# Mutational analysis of a minibinder designed against a Parcubacteria methyltransferase domain

A tryptophan on one of the target's strands is the most distinctive residue of this binding site, which also includes a proline-rich segment and a glycine-rich loop. The target was a methyltransferase domain-containing protein from the Parcubacteria group, possibly represented here by a single domain. Every structure, gain, loss and neutral result below was computed, not measured.

Target sequence: MPFLHPSIVTQYLEILPGMRIADFGCGSGHWAIILARAVGSSGTVFAIDVQESALEATRAQARLAHITNVETIRGNVEVPGATMLKDRTVDAVMISNMLFQADEKEKVAGEAARIIKPGGRLFLIDWDPATEQTTPSLGPPLAQRMTRQDAEQLFTSKGFHFEKEFNAGSHHYGLIFRI

Starting 66-residue minibinder: MTHEELNQARIEELVRQGQALADAHVEADPNIAFMLTDKKISVTIIDLDGKELKLKYIDGKLEVEQ

Co-folded model of the target and the binder:
Amino acid sequence: MPFLHPSIVTQYLEILPGMRIADFGCGSGHWAIILARAVGSSGTVFAIDVQESALEATRAQARLAHITNVETIRGNVEVPGATMLKDRTVDAVMISNMLFQADEKEKVAGEAARIIKPGGRLFLIDWDPATEQTTPSLGPPLAQRMTRQDAEQLFTSKGFHFEKEFNAGSHHYGLIFRI
Amino acid sequence: MTHEELNQARIEELVRQGQALADAHVEADPNIAFMLTDKKISVTIIDLDGKELKLKYIDGKLEVEQ
């Protein structure tokens, strides 16, 4: 399978009702909606993107899904404090399919480390450079992809501890860190 | 059939396969369509000569760049 359905992936994440979760680079809101359902009406998802068009799509998807606990934030997670979230205010951060394209990866990791509560988690899903390349292929250029080791070093440098790897599909890796 | 004609037929077949690949990923994760449209990721094919061709994604359709 070239991809793995999010309902399968979410069982590895152990999302609990009432959690507050930030989605860095939310895009059209795919993960934001899944997470919003999992945390339930007592929880909140902060869907963060630099592009207003992405936030509009996220809000539209939330309306279609009858989801009311998604809050959109226009911000560049590569800029310290630009999420406008307070220190240690979320239970987890999701970073899916965005870190490979970030120029300031250390600042993204720093912003995640700033806003996650003590003992909270980071979920990272990104394009695996070790995936067998075929034709046709889908993804960013191989040179732009982060290795699992580089990702682990990045987040460890910000005070995270690697917890486990999970299956995120054939083109991606999934990593869980705890702070 | 000339090499050029064979190569064009190969390219057309790979575009069809690439479209199916893109459609499957977009169905599982709609953010893929967003990233393809913004050119943050691409579908890439390799022709008979080993040349990499990066496909454009316009309105849900993959096209060889003109």

In the starting model, the binder's first strand paired with the target backbone at Ser137 and Gly139, and its first helix lay against target residues Thr135 to Leu138. Binder residues Ile32 and Ile41 contacted the tryptophan, Trp127, while the start of the second helix met the target's Cys26 to His30. Each design was made from, and compared with, the current lead, initially this starting sequence. All mutations were in the binder.

## Design 1: L36Q

With L36Q, the modelled interface deteriorated sharply. Leu36, in the second helix, had rested against the target's Leu138, whereas glutamine found no stable partner. The binder shifted, forming new contacts through Asp38 and Thr44 but losing others to the target's Phe3 and His30. A polar amide was probably a poor substitute in this hydrophobic pairing, and the starting sequence remained the lead.

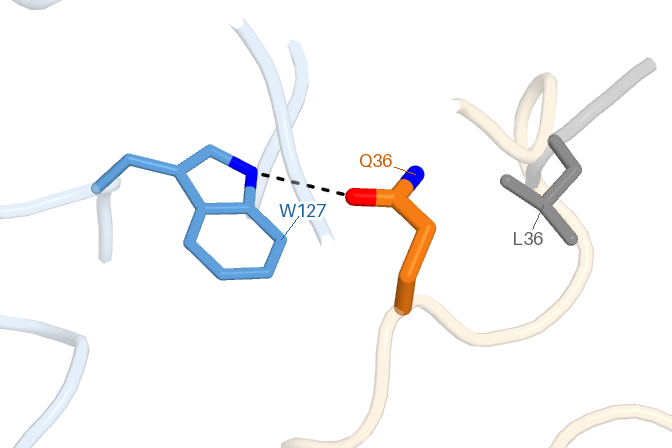
L36Q near target Trp127, with the old binder overlaid on the new pose, the old side chain in gray, the new one in orange and target residues in blue. In every panel, a dashed line is a polar contact in that particular model; the text goes by what most predictions agree on, which may be fewer bonds.

## Design 2: L14V + D29G

L14V + D29G ranked far worse and was discarded. Leu14 in the first helix had contacted target Thr135, and Asp29 in the loop between the helices had contacted target His30. The variant could not be placed reliably on the target, and this design alone could not show which mutation was responsible.

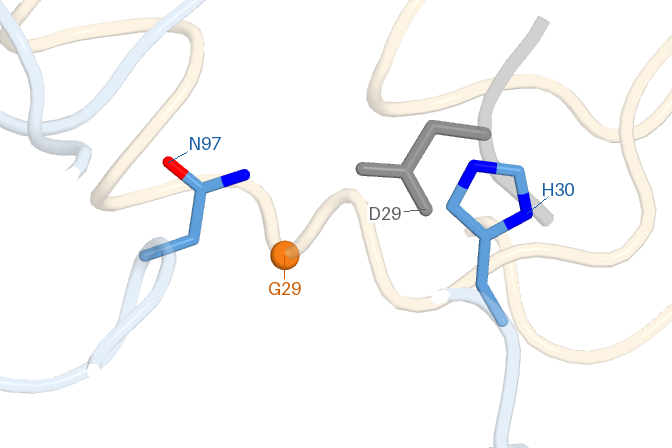
D29G overlaid on the earlier pose, with target His30 and Asn97.

## Design 3: D29G

D29G alone also ranked far worse, again without a reliable binding pose. It was therefore sufficient for a loss like that of Design 2, leaving the effect of L14V unknown. Glycine removed the side chain that had met target His30 and may have loosened the turn into the second helix. Asp29 was retained.

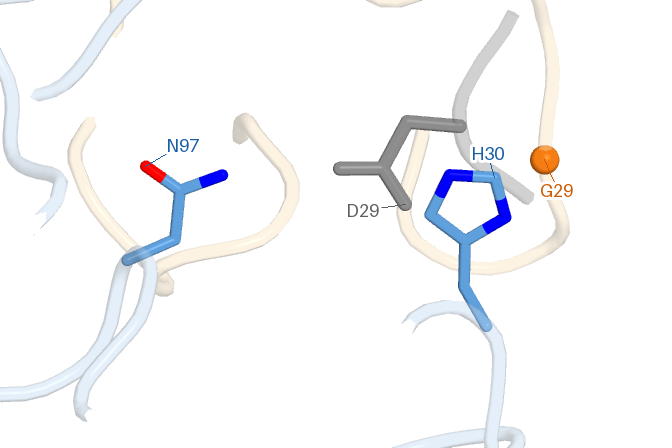
The single mutation D29G on the earlier pose, beside target His30 and Asn97.

## Design 4: I46T + E52K

Predicted affinity rose with I46T + E52K. In the first strand, Thr46 preserved both the side-chain contact and the backbone hydrogen bond that isoleucine had made with target Thr135. In the second strand, Glu52 had lacked a consistent partner, but Lys52 formed a salt bridge with target Glu132. Binder Leu21 also gained contact with target His171, while Lys40 loosened from target Gln101.

Placing a positive charge near a target carboxylate was a plausible source of the gain, although neither mutation was tested alone. This design became the current lead.

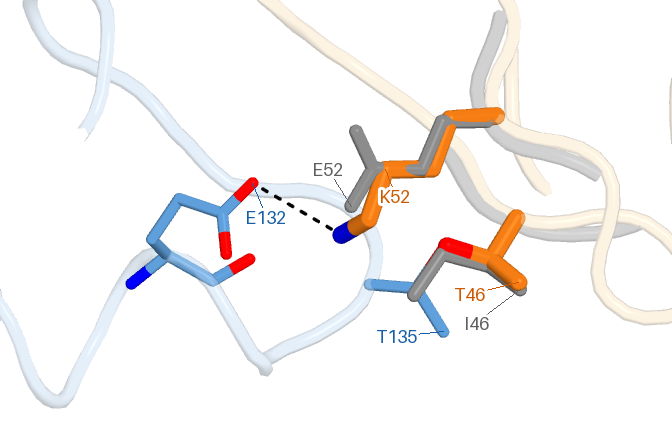
I46T + E52K with target Glu132 and Thr135, the old binder overlaid on the new pose.

## Design 5: S42P + K52E

The modelled interaction became much weaker with S42P + K52E. Pro42, in the first strand, kept a backbone hydrogen bond to target Gly139 and added contacts with Gly139 and Pro141. However, restoring Glu52 abolished the salt bridge to target Glu132, and binder Leu21 and His25 lost contact with target His171. Either the lost charge pair or proline's constraint on the strand could have contributed. Neither mutation was kept.

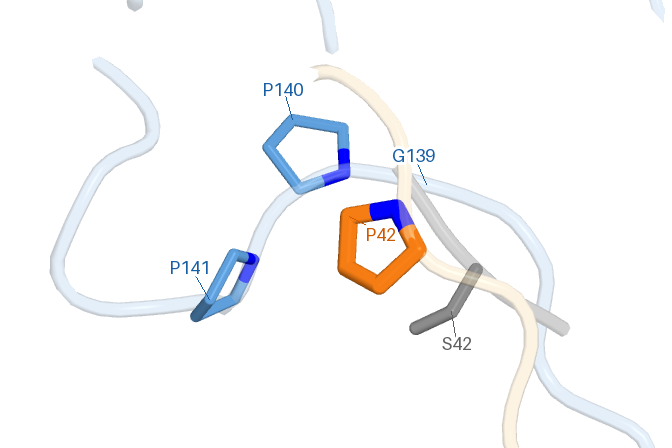
S42P beside target Gly139, Pro140 and Pro141.

## Design 6: L21K + N31Q

L21K + N31Q ranked worse than the current lead. From the first helix, Leu21 had covered target Pro136, Ser137, Leu138 and His171. Lysine retained Pro136 and hydrogen-bonded to His171, but gave up Ser137 and Leu138. In the second helix, Asn31 had hydrogen-bonded to the backbone and side chain of target Ser28, whereas the longer glutamine only grazed Gly27 and Ser28. Both positions appeared to fit less closely, and the pair was dropped.

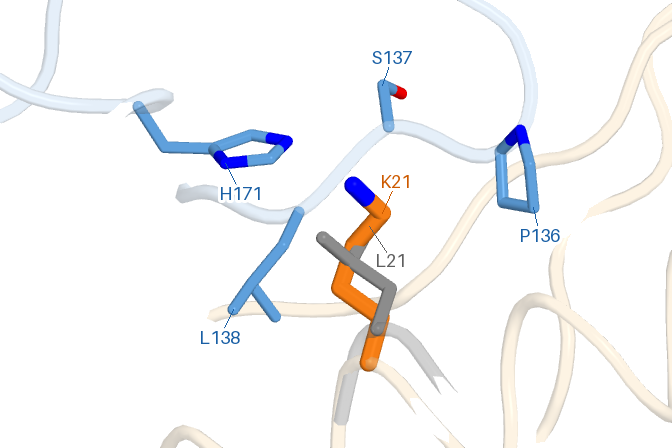
L21K with target Pro136, Ser137, Leu138 and His171.

## Design 7: L21T + S42L

L21T + S42L was expected to hurt considerably and was not adopted. No dependable pose emerged. The shorter, polar threonine may have failed to cover the patch around target Leu138, while leucine added bulk where Ser42 had paired with target Gly139. These possibilities could not be separated.

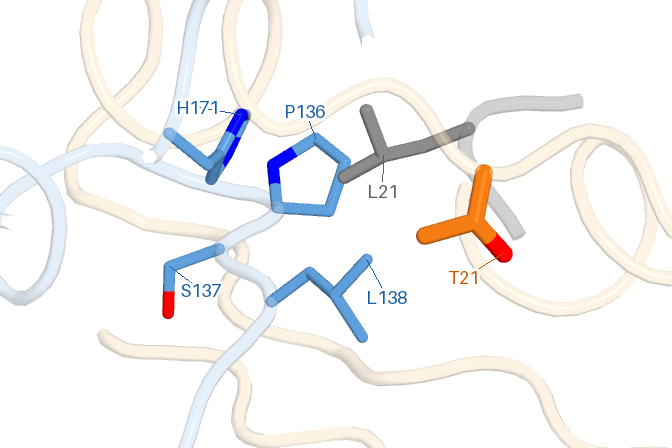
L21T overlaid on the earlier pose, facing target Pro136, Ser137, Leu138 and His171.

## Design 8: L36Y + I41L

Predicted affinity fell steeply with L36Y + I41L, and the binder's placement became uncertain. Leu36 had contacted target Leu138, while Ile41, in the loop before the first strand, had nestled against target Trp127, Leu138, Gly139 and Pro140. A larger ring at one position or different branching at the other may have disturbed this hydrophobic cluster. The lead was unchanged.

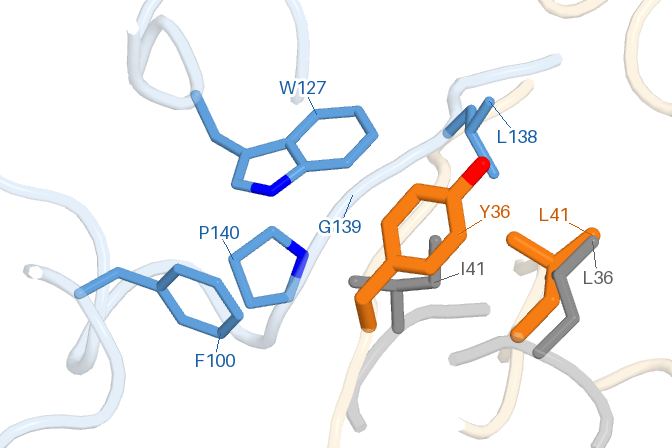
L36Y + I41L on the earlier pose, with target Phe100, Trp127, Leu138, Gly139 and Pro140.

## Design 9: K40M

The modelled interface deteriorated with K40M. Lys40, a loop residue, had only brushed target residues including Gln51, Phe100 and Gln101. Methionine settled against Gln101, but binder Leu21, His25 and Ile41 lost contact with target His171, Phe3 and Leu138, respectively. The local gain apparently did not offset these losses, so lysine stayed.

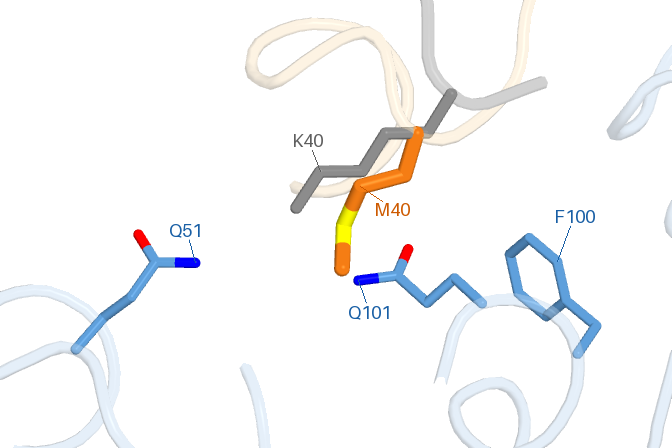
K40M near target Gln51, Phe100 and Gln101.

## Design 10: K40N + T44H

K40N + T44H ranked far below the current lead and was set aside. Asn40 replaced the glancing contacts of lysine with a hydrogen bond to target Gln101, and His44 preserved the strand's backbone pairing with target Ser137. However, the Lys52 salt bridge to target Glu132 disappeared, as did the contact between Leu21 and target His171. As in Design 9, closer engagement of Gln101 came with losses elsewhere, although T44H may have contributed here.

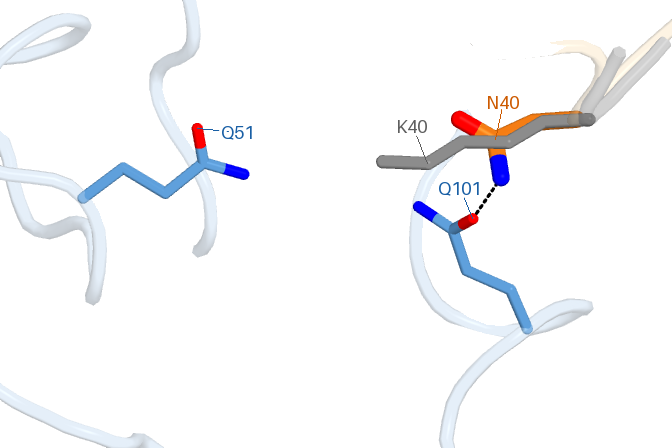
K40N with target Gln51 and Gln101.

## Design 11: D29I + I45S

With D29I + I45S, the modelled interaction weakened greatly. Ile29 still met target His30 and additionally reached Phe3, while Ser45 in the first strand stayed against target Pro136. Despite other new contacts, the first helix partly disengaged: Leu14 lost target Thr135, and Leu21 lost Pro136 and His171. Isoleucine may have suited the turn poorly, or serine may have offered too little hydrophobic support. Both mutations were rejected.

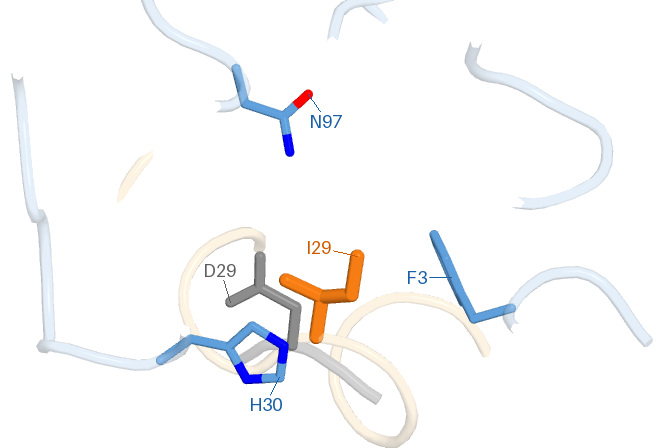
D29I beside target Phe3, His30 and Asn97.

## Design 12: N31D

N31D improved the modelled interface. Like asparagine, Asp31 lay against target Gly27 and Ser28 and hydrogen-bonded to both the backbone and side chain of Ser28, so the contacts alone did not explain the gain. A carboxylate of the same reach may accept those bonds more strongly, whereas the longer glutamine of Design 6 had lost them. N31D joined I46T + E52K in the current lead.

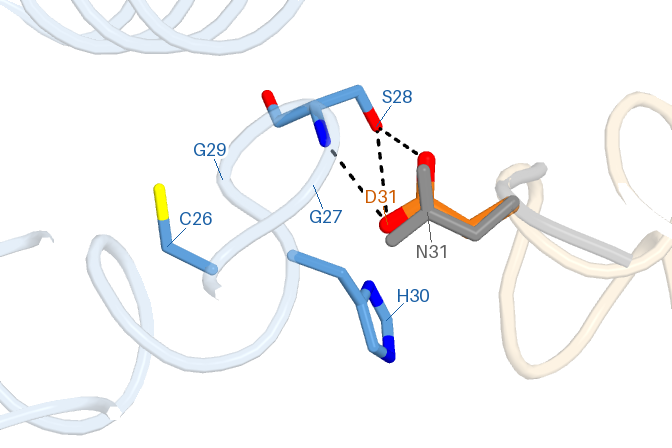
N31D against the target segment Cys26, Gly27, Ser28, Gly29 and His30.

## Design 13: F34D

F34D left predicted affinity essentially unchanged. Neither phenylalanine nor aspartate at this second-helix position made a persistent target contact, suggesting that the aromatic ring was dispensable. The mutation was not carried forward.

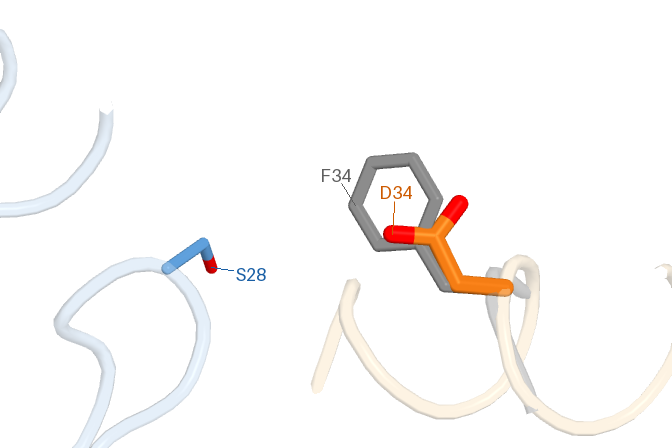
F34D in the vicinity of target Ser28.

## Design 14: F34Q + L53H

F34Q + L53H ranked better and became the current lead. Neither position 34 nor position 53, in the second strand, engaged the target consistently before or after mutation, and Ile41 lost its contact with target Leu138. The contacts did not account for the improvement. An indirect effect on the binder's fold was possible, but could not be assigned to either mutation.

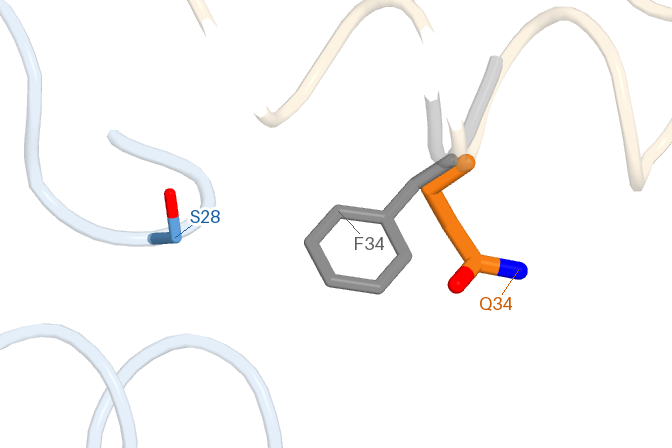
F34Q shown with target Ser28.

## Design 15: Q17V + D29N

Q17V + D29N ranked about level with the current lead, which was retained. Val17 in the first helix contacted target Pro136, as glutamine had. Asn29 kept target His30 and added Phe3, although the backbone hydrogen bond from binder Ala28 to His30 was lost. Asparagine's resemblance to aspartate may have preserved the turn, suggesting that a negative charge was not essential there.

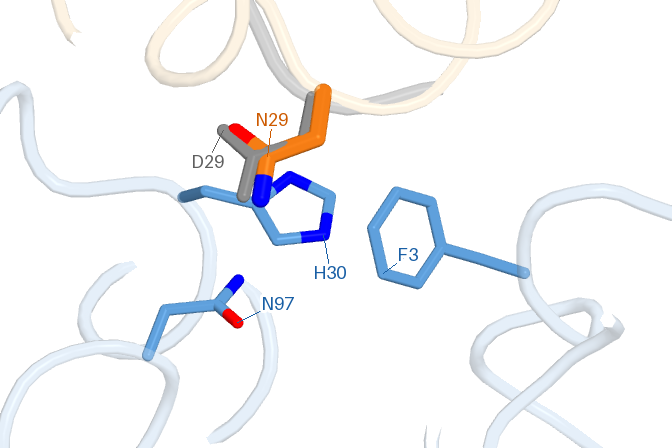
D29N with target Phe3, His30 and Asn97.

## Design 16: D29Q + V43K

Predicted affinity dropped markedly with D29Q + V43K, and no trustworthy pose was obtained. Glutamine lengthened the side chain facing target His30. Lysine introduced a charge into the first strand, where Val43 had lightly touched target Pro136, Ser137 and Leu138. The result was consistent with position 29 needing a short polar residue, but V43K could equally have been responsible. Neither was kept.

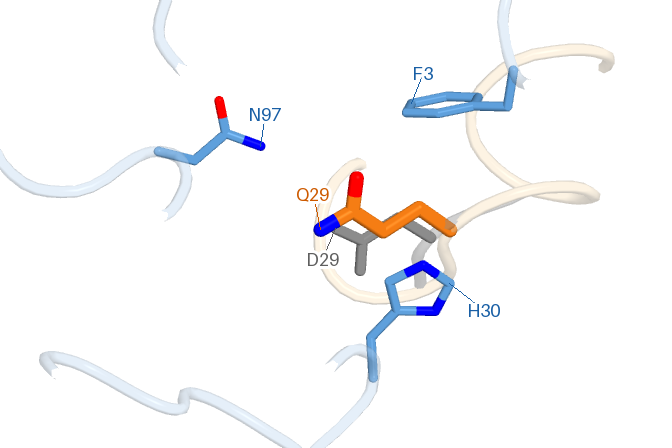
D29Q overlaid on the earlier pose, near target Phe3, His30 and Asn97.

## Final design and preferences of the target

Design 14 was the best overall, carrying N31D + F34Q + I46T + E52K + L53H. It ranked far better than the starting sequence, and its interface was predicted with confidence.

Final sequence: MTHEELNQARIEELVRQGQALADAHVEADPDIAQMLTDKKISVTITDLDGKKHKLKYIDGKLEVEQ

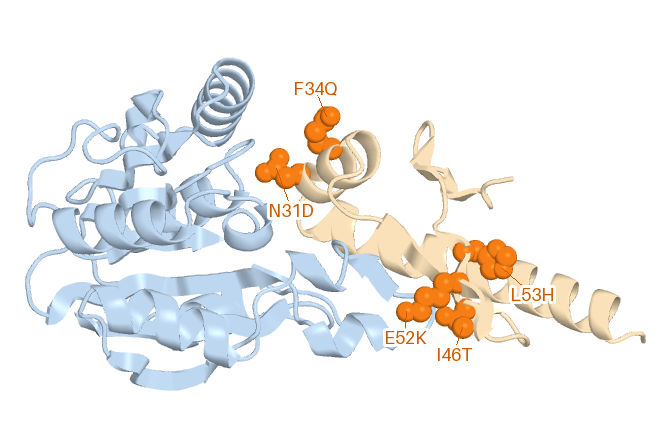
The final complex, with the target in pale blue, the binder in pale orange and side chains that differ from the start as orange spheres.

The predictions favored a binder strand whose backbone at positions 42, 44 and 46 bonded to target Gly139, Ser137 and Thr135. Hydrophobic side chains surrounded this pairing: Leu21 over target Pro136 to Leu138 and His171, Ile32 and Ile41 against Trp127, and Ile45 against Pro136. Leucine was also preferred at position 36, although it was not among the final model's steady contacts.

Among polar residues, the models favored aspartate at 31 for target Ser28, a short side chain such as aspartate or possibly asparagine at 29 for His30, and lysine at 52 for Glu132, the last gained together with Thr46. Position 34 tolerated polar replacements.

The clearest changes to avoid, each predicted to hurt on its own, were glycine at 29, glutamine at 36 and methionine at 40. Replacements at 21, 41 to 45 and 52 also appeared in poorer designs, but only in pairs, so the evidence against each was weaker. In these models, a new local contact was seldom worth the loss of established ones elsewhere.